# Fitting a nanobody to a DUF1801 domain

A binder at this site has to satisfy a chemically mixed surface, where aromatic rings and aliphatic side chains lie among acids, bases and hydroxyl groups. Covering the nonpolar parts is favorable, but any polar group buried along the way gives up its water and needs a new partner.

The target is a DUF1801 domain-containing protein from the Terrabacteria group, and the binder is a nanobody (VHH). All structures and outcomes here are model predictions, and none comes from an experiment.

Target sequence: MADLESVEARIWELLEPYREELEEATIYGMPSLRWPGSGSHDYFAAVQRSARKVSLYAIAVDTWPETLQPSSARFQSTRTGKATFSFPSLDDELASELEEFLRRLYVLYREHHSSATT

Starting nanobody: QVQLQESGGGLVQPGGSLRLSCAASGSISDIFQQGWYRQPPGKQREWVATIMDDDNTFYADSVKGRFAISRDNAKNTVYLQMNDLKPEDTAVYYCNADEGFEESWGQGTQVTVSS

This is the structural model for those sequences.
């Protein structure tokens, strides 16, 4: 069985670059990153470790589903809900794809919130 | 566009139970998370419970173990089962739904816990 603490830590490592512009917050008691000054429901990412998996909630993917299209079928299958990605494990290939996906998603998320705040 | 309608509020004695319902209509396929908030008299609205699109549930500390959120997708309805009610649970209860970055809110239903 994969070490879910390590999976969670790896996902936060991939999210680290976004802390430069995003603020740390919580949503429903989960740690999250969101655009400064936005409502708690406008988070970029929230992470929840459970007994069998680590969940990444990335609500922007529902708004911009094209951000997932370049990813492999294997990575796309980690999406288990409209905004939910499930990782019972996270090998280097999936982590690399997650990193690229987050980068694509962040471009649109940042653009959306920068336009709204300026 | 999603419309939300709460029901099930009322007057109940301490230690009693109520079940709130939140029926959703309209663009319901766009919903990815739903929840309940409450506004006690003279206080700011506070979060109570949420159910995510993967059925993970989350609760405010003040209601853990007493309240349970659930969803019936066939009826497009989210429920809040409230057990062991206390006077401090008195509030207007609002359901909400998130659709990407947009939120929809119901009109609220009054819950009063009084002897």
């Amino acid at each position: 069985m994969a070490d879910l603490e390590s999976v969670e830590a790896r996902i936060w490592e991939l999210l680290e670059p976004y802390r430069e512009e995003l603020e740390e917050a919580t949503i429903y008691g989960m740690p999250s990153l969101r655009w400064p000054g936005s409502g708690s429901h406008d988070y970029f990412a929230a992470v929840q470790r459970s007994a069998r998996k680590v969940s990444l909630y990335a609500i922007a993917v529902d708004t911009w589903p094209e951000t997932l299209q370049p990813s492999s079928a294997r990575f796309q299958s980690t999406r288990t809900g409209k905004a939910t990605f499930s990782f019972p494990s996270l090998d280097d290939e999936l982590a690399s794809e997650l990193e690229e996906f987050l980068r694509r998603l962040y471009v649109l998320y940042r653009e959306h919130h920068s336009s709204a705040t300026t | 566009q999603v419309q939300l309608q709460e029901s099930g509020g009322g007057l109940v004695q301490p230690g009693g139970s109520l079940r709130l319902s939140c029926a959703a209509s309209g663009s319901i396929s766009d919903i990815f998370q739903q929840g309940w908030y409450r506004q006690p008299p003279g206080k700011q609205r506070e979060w109570v419970a949420t159910i995510m699109d993967d059925d993970n549930t989350f609760y405010a500390d003040s209601v853990k173990g007493r309240f349970a959120i659930s969803r019936d997708n066939a009826k497009n309805t989210v429920y809040l089962q409230m057990n062991d009610l206390k006077p401090e649970d008195t509030a207007v209860y609002y359901c909400n739904a998130d659709e990407g970055f947009e939120e929809s809110w119901g009109q609220g239903t009054q819950v009063t816990v009084s002897s």

Residues are numbered sequentially along each chain, without an antibody numbering scheme. Every mutation is in the nanobody. Each variant is built on and compared with the reference, the best design up to that point.

## 1. Phe58Asn

With Phe58Asn in CDR2, the nanobody is predicted to bind more tightly, and this variant becomes the reference. The phenylalanine lies against target Tyr28, Met30 and Gln48. Asparagine instead hydrogen-bonds to Gln48 and the backbone of Tyr28, while the binder's Met52 takes up contact with Met30. The amide probably helps by satisfying polar groups that a ring can only cover.

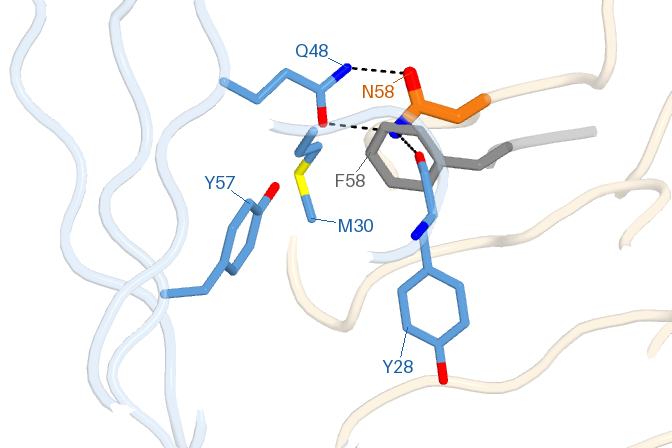
Phe58Asn with target Tyr28, Met30, Gln48 and Tyr57, showing the old side chain in gray, the new one in orange and target residues in blue. These views use one predicted model apiece and draw its polar contacts as dashes; the text goes by what most predictions agree on, which may be fewer bonds.

## 2. Glu103Tyr

Glu103Tyr in CDR3 leaves predicted binding about the same, so Glu103 stays. Tyrosine keeps the glutamate's interactions with target His41 and also reaches target Tyr28. However, the binder's Tyr37 loses its hydrogen bond to His41, and its Phe101 leaves target Trp64 and His112. These losses may cancel the gain.

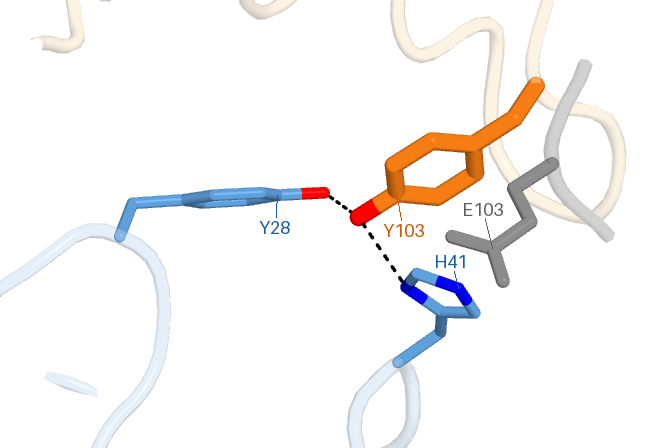
Glu103Tyr with target Tyr28 and His41.

## 3. Asn96Lys

Asn96Lys, also in CDR3, makes no clear difference to predicted binding and is not kept. Asparagine only grazes target His41, whereas the longer lysine hydrogen-bonds to target Tyr28. The binder's Tyr37 and Glu103 lose their hydrogen bonds to His41, suggesting an even trade.

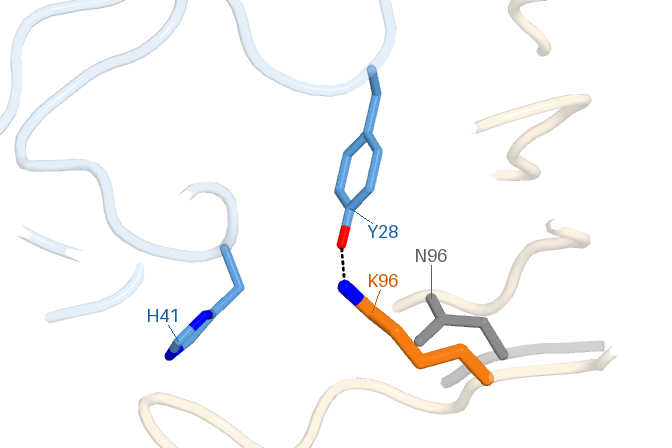
Asn96Lys with target Tyr28 and His41.

## 4. Phe32Ala

The CDR1 variant Phe32Ala is predicted to bind better and is the new reference. Phenylalanine touches target Ile59, Lys82 and Ala83, and alanine retains Ile59 and Lys82. Nothing new forms, so the contacts do not explain the improvement. One possibility is that a small side chain lets the loop settle more easily.

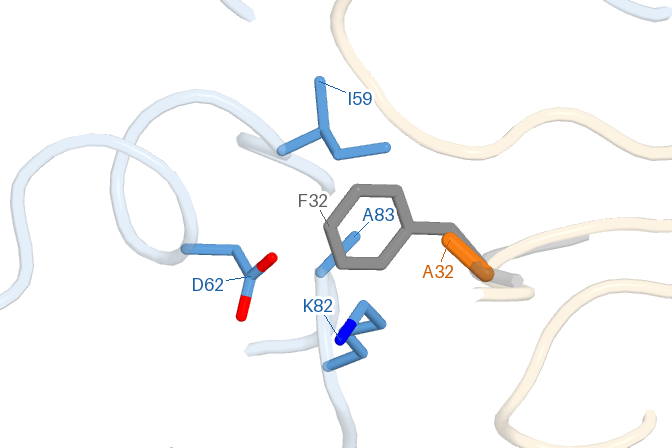
Phe32Ala with target Ile59, Asp62, Lys82 and Ala83.

## 5. Met52Phe

Predicted binding is essentially unchanged by Met52Phe in CDR2, and the reference stands. Both hydrophobic side chains rest against target Tyr28, Met30 and Tyr57. Nearby contacts merely shuffle: the binder's Asp54, for example, gains contact with target Thr80 but loses its hydrogen bond to target Ser55.

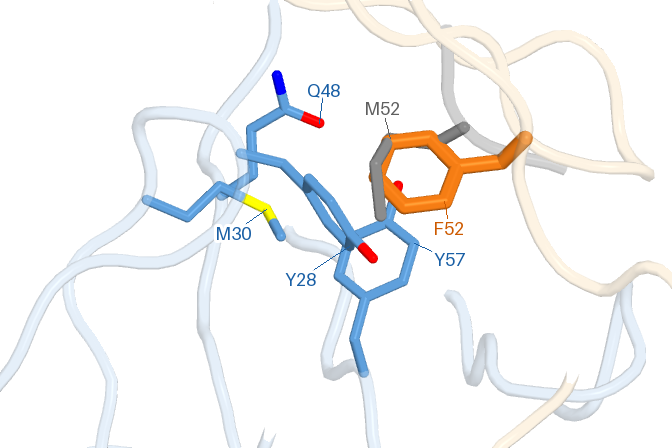
Met52Phe with target Tyr28, Met30, Gln48 and Tyr57.

## 6. Phe101Tyr

Phe101Tyr in CDR3 is predicted to bind more weakly and is set aside. In the reference, the ring sits against target Thr63, Trp64 and His112. Tyrosine lies instead among target His41, Asp42, Ile59, Ala60 and Tyr109, hydrogen-bonding to the backbone of Tyr43. Satisfying the hydroxyl may draw the ring away from a more favorable seat.

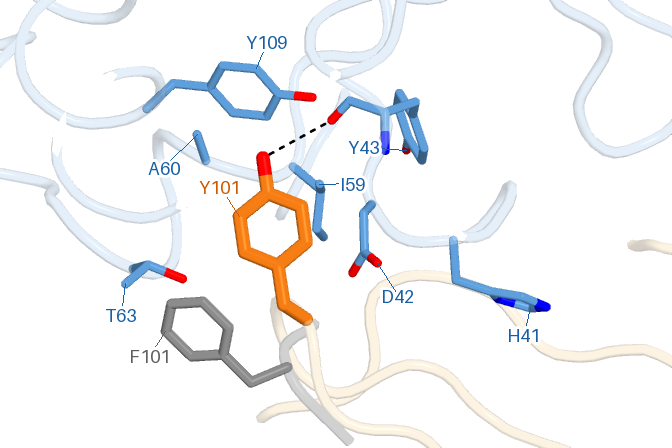
Phe101Tyr with target His41, Asp42, Tyr43, Ile59, Ala60, Thr63 and Tyr109.

## 7. Ala32Arg

Ala32Arg makes the nanobody less likely to bind, by the model, so alanine remains. Arginine keeps contact with target Ile59 and Lys82 and forms a salt bridge with target Asp62, but its positive charge comes close to that of Lys82. Repulsion may outweigh the bridge, and bulk may matter too, since alanine also outperforms phenylalanine here.

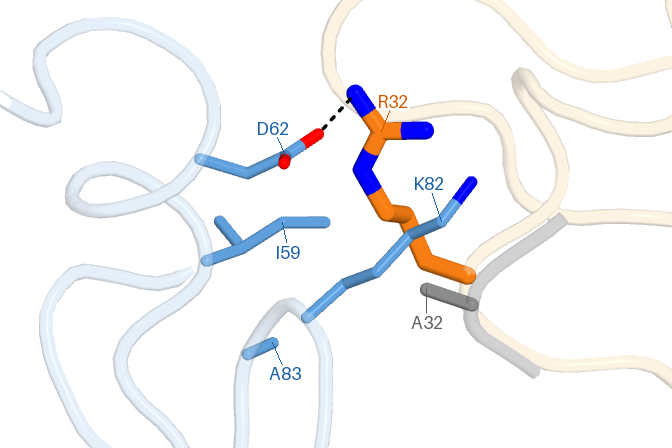
Ala32Arg with target Ile59, Asp62, Lys82 and Ala83.

## 8. Gln33Asn

The CDR1 variant Gln33Asn is predicted to bind about as well as the reference and is not adopted. The shorter amide still leans on target Tyr28. The binder's Phe101 gains contact with target Ile59 and Ala60, while its Ala32 leaves Ile59 and its Asn58 loses the bond to the Tyr28 backbone.

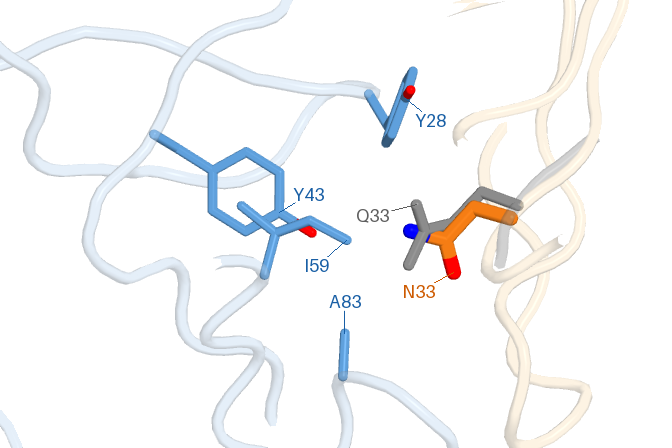
Gln33Asn with target Tyr28, Tyr43, Ile59 and Ala83.

## 9. Asn58Trp

Predicted binding is weaker with Asn58Trp, and asparagine is retained. Tryptophan preserves the hydrogen bond to the backbone of target Tyr28 and covers target Met30, Gln48 and Tyr57, but gives up the bond to Gln48. The binder's Met52 also loses contact with Tyr28 and Met30. Both aromatics tried here trail asparagine, which suggests that the position suits a compact polar group.

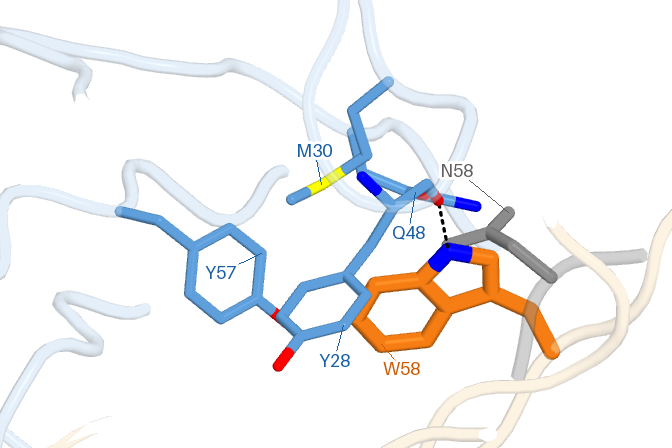
Asn58Trp with target Tyr28, Met30, Gln48 and Tyr57.

## 10. Glu102Asp

Glu102Asp in CDR3 has no appreciable effect on predicted binding, and the reference is unchanged. Glutamate only brushes target His41, and the shorter aspartate makes no lasting contact. With the charge conserved, there seems little to gain or lose.

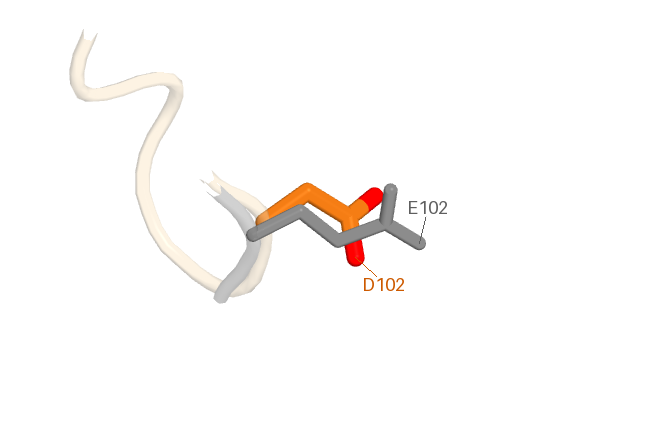
Glu102Asp, with no target residue near enough to be drawn.

## 11. Ser29Ala

Ser29Ala in CDR1 is predicted to bind neither better nor worse, so serine stays. Either residue hydrogen-bonds to target Lys82 through its own backbone, which probably explains why the hydroxyl is dispensable.

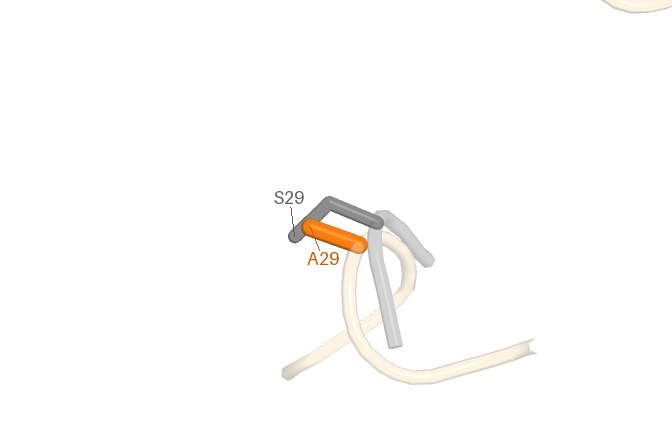
Ser29Ala, with no target residue within drawing range.

## 12. Thr50Ile

Thr50Ile in CDR2 is predicted to bind worse and is dropped. Both residues touch target Tyr28, but with isoleucine the binder's Asn56 and Asn58 lose their interactions with target Gln48, and its Asp98 no longer lies against Tyr28. The larger side chain may disturb its neighbors without finding a new partner.

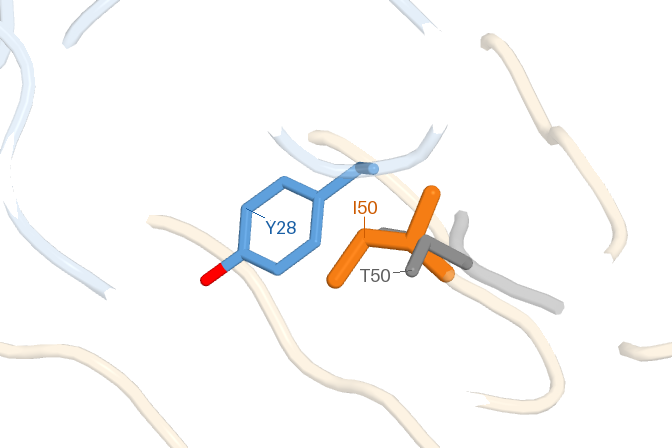
Thr50Ile with target Tyr28.

## 13. Asn56Trp and Phe101Asn

Combining Asn56Trp in CDR2 with Phe101Asn in CDR3 weakens predicted binding, and neither is kept. Trp56 touches target Met30 and Gln48 but forfeits the asparagine's hydrogen bonds to target Ser55 and Tyr57. Asn101 replaces the ring's contacts with target Thr63, Trp64 and His112 with a bond from its own backbone to Thr63. Either loss could matter, and this variant cannot separate them.

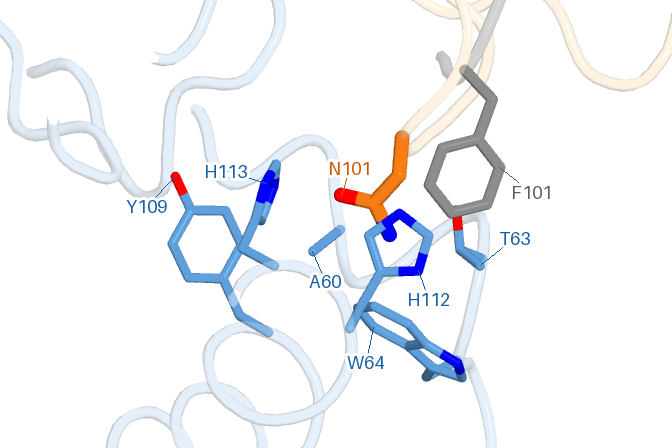
Phe101Asn with target Ala60, Thr63, Trp64, Tyr109, His112 and His113.

## 14. Asp98Lys

Asp98Lys in CDR3 strengthens predicted binding, making this variant the reference. Aspartate hydrogen-bonds to target Tyr28 and His41. Lysine bonds to the His41 backbone and lays its chain against target Tyr43 and Ile59. The binder's Gly100 backbone now bonds to target Asp62, and its Phe101 adds target Ile59 and Ala60. Lysine's length and charged tip plausibly suit this mixed patch and help seat the loop, although no salt bridge appears.

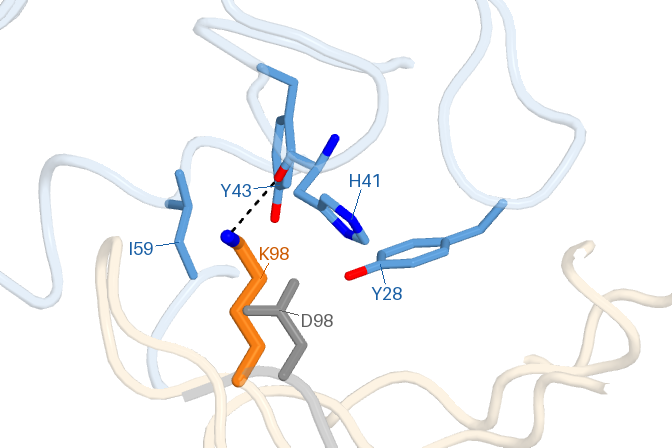
Asp98Lys with target Tyr28, His41, Tyr43 and Ile59.

## 15. Met52Phe with Lys98 in place

On this reference, Met52Phe is predicted to bind more weakly and is not taken forward. The ring keeps methionine's contacts with target Tyr28 and Tyr57 but misses Met30. The binder's Asp53 trades hydrogen bonds to target Thr84 and the Ala83 backbone for a salt bridge with target Lys82. Its Asp54 exchanges a salt bridge with target Lys53 for a hydrogen bond to target Thr80. The same mutation is neutral in variant 5, so its effect appears to depend on the surrounding sequence.

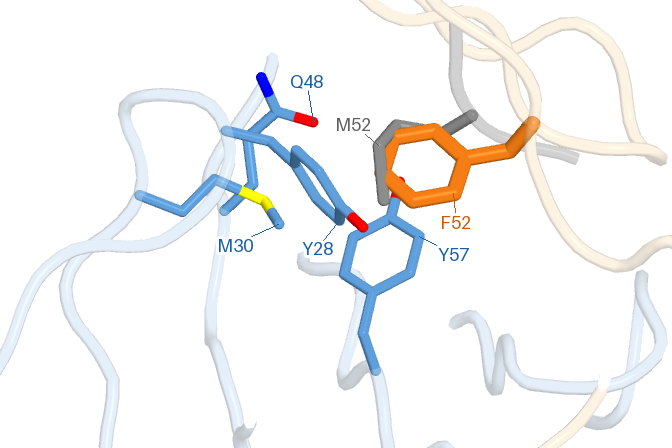
Met52Phe with target Tyr28, Met30, Gln48 and Tyr57.

## 16. Gln33Asn and Met52Phe

Together, Gln33Asn and Met52Phe are predicted to bind more tightly, and both are kept. Gln33 touches target Tyr28 and hydrogen-bonds to target Tyr43, whereas Asn33 both touches and bonds to Tyr28. Phe52 again rests on target Tyr28 and Tyr57, and the binder's Asp53 and Asp54 rearrange much as in variant 15.

Asn33 is the only difference from that variant, so it helps when Phe52 is present. Yet alone, on an earlier reference, it is neutral. Perhaps the shorter amide lets it and the ring fit around Tyr28 together.

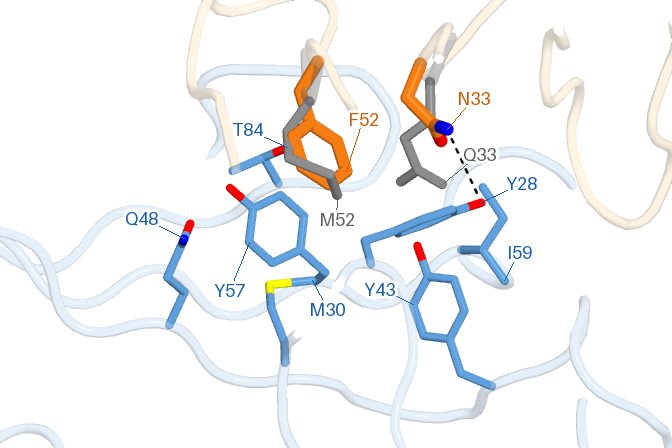
Gln33Asn and Met52Phe with target Tyr28, Met30, Tyr43, Gln48, Tyr57, Ile59 and Thr84.

## The resulting design

Variant 16 is the best design overall, carrying Phe32Ala, Gln33Asn, Met52Phe, Phe58Asn and Asp98Lys. It is predicted to bind far better than the starting nanobody, and the model is confident in its interface.

Final nanobody: QVQLQESGGGLVQPGGSLRLSCAASGSISDIANQGWYRQPPGKQREWVATIFDDDNTNYADSVKGRFAISRDNAKNTVYLQMNDLKPEDTAVYYCNAKEGFEESWGQGTQVTVSS

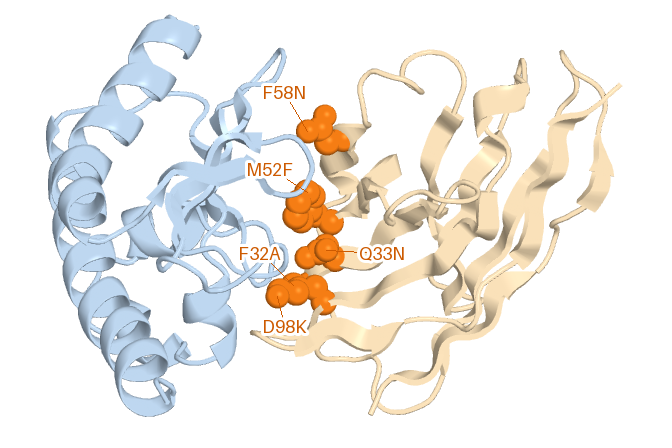
The final complex, with the target in pale blue, the nanobody in pale orange and side chains that differ from the start as orange spheres.

## What this target wants from a binder

The predictions favor close contact around target Tyr28, supplied by the binder's Asn33, Trp47, Thr50 and Phe52. Phenylalanine at 52 pays off only alongside Asn33, and threonine is preferred to isoleucine at 50. At binder position 58, a small amide that bonds to target Gln48 and the Tyr28 backbone does better than an aromatic ring.

In CDR3, the model prefers lysine to aspartate at 98, reaching target Ile59 and the His41 backbone. It favors phenylalanine at 101, among target Ile59, Ala60, Thr63, Trp64, Tyr109 and His112, where even an added hydroxyl is unfavorable.

The binder's Asp53, Asp54 and Asn56 provide polar contacts to target Lys82, Thr80 and the Lys53, Ser55 and Tyr57 patch, respectively, though none is tested on its own. Binder positions 29, 96, 102 and 103 tolerate the mutations tried without predicted gain. Position 32 is best kept small, avoiding both bulk and positive charge beside target Lys82.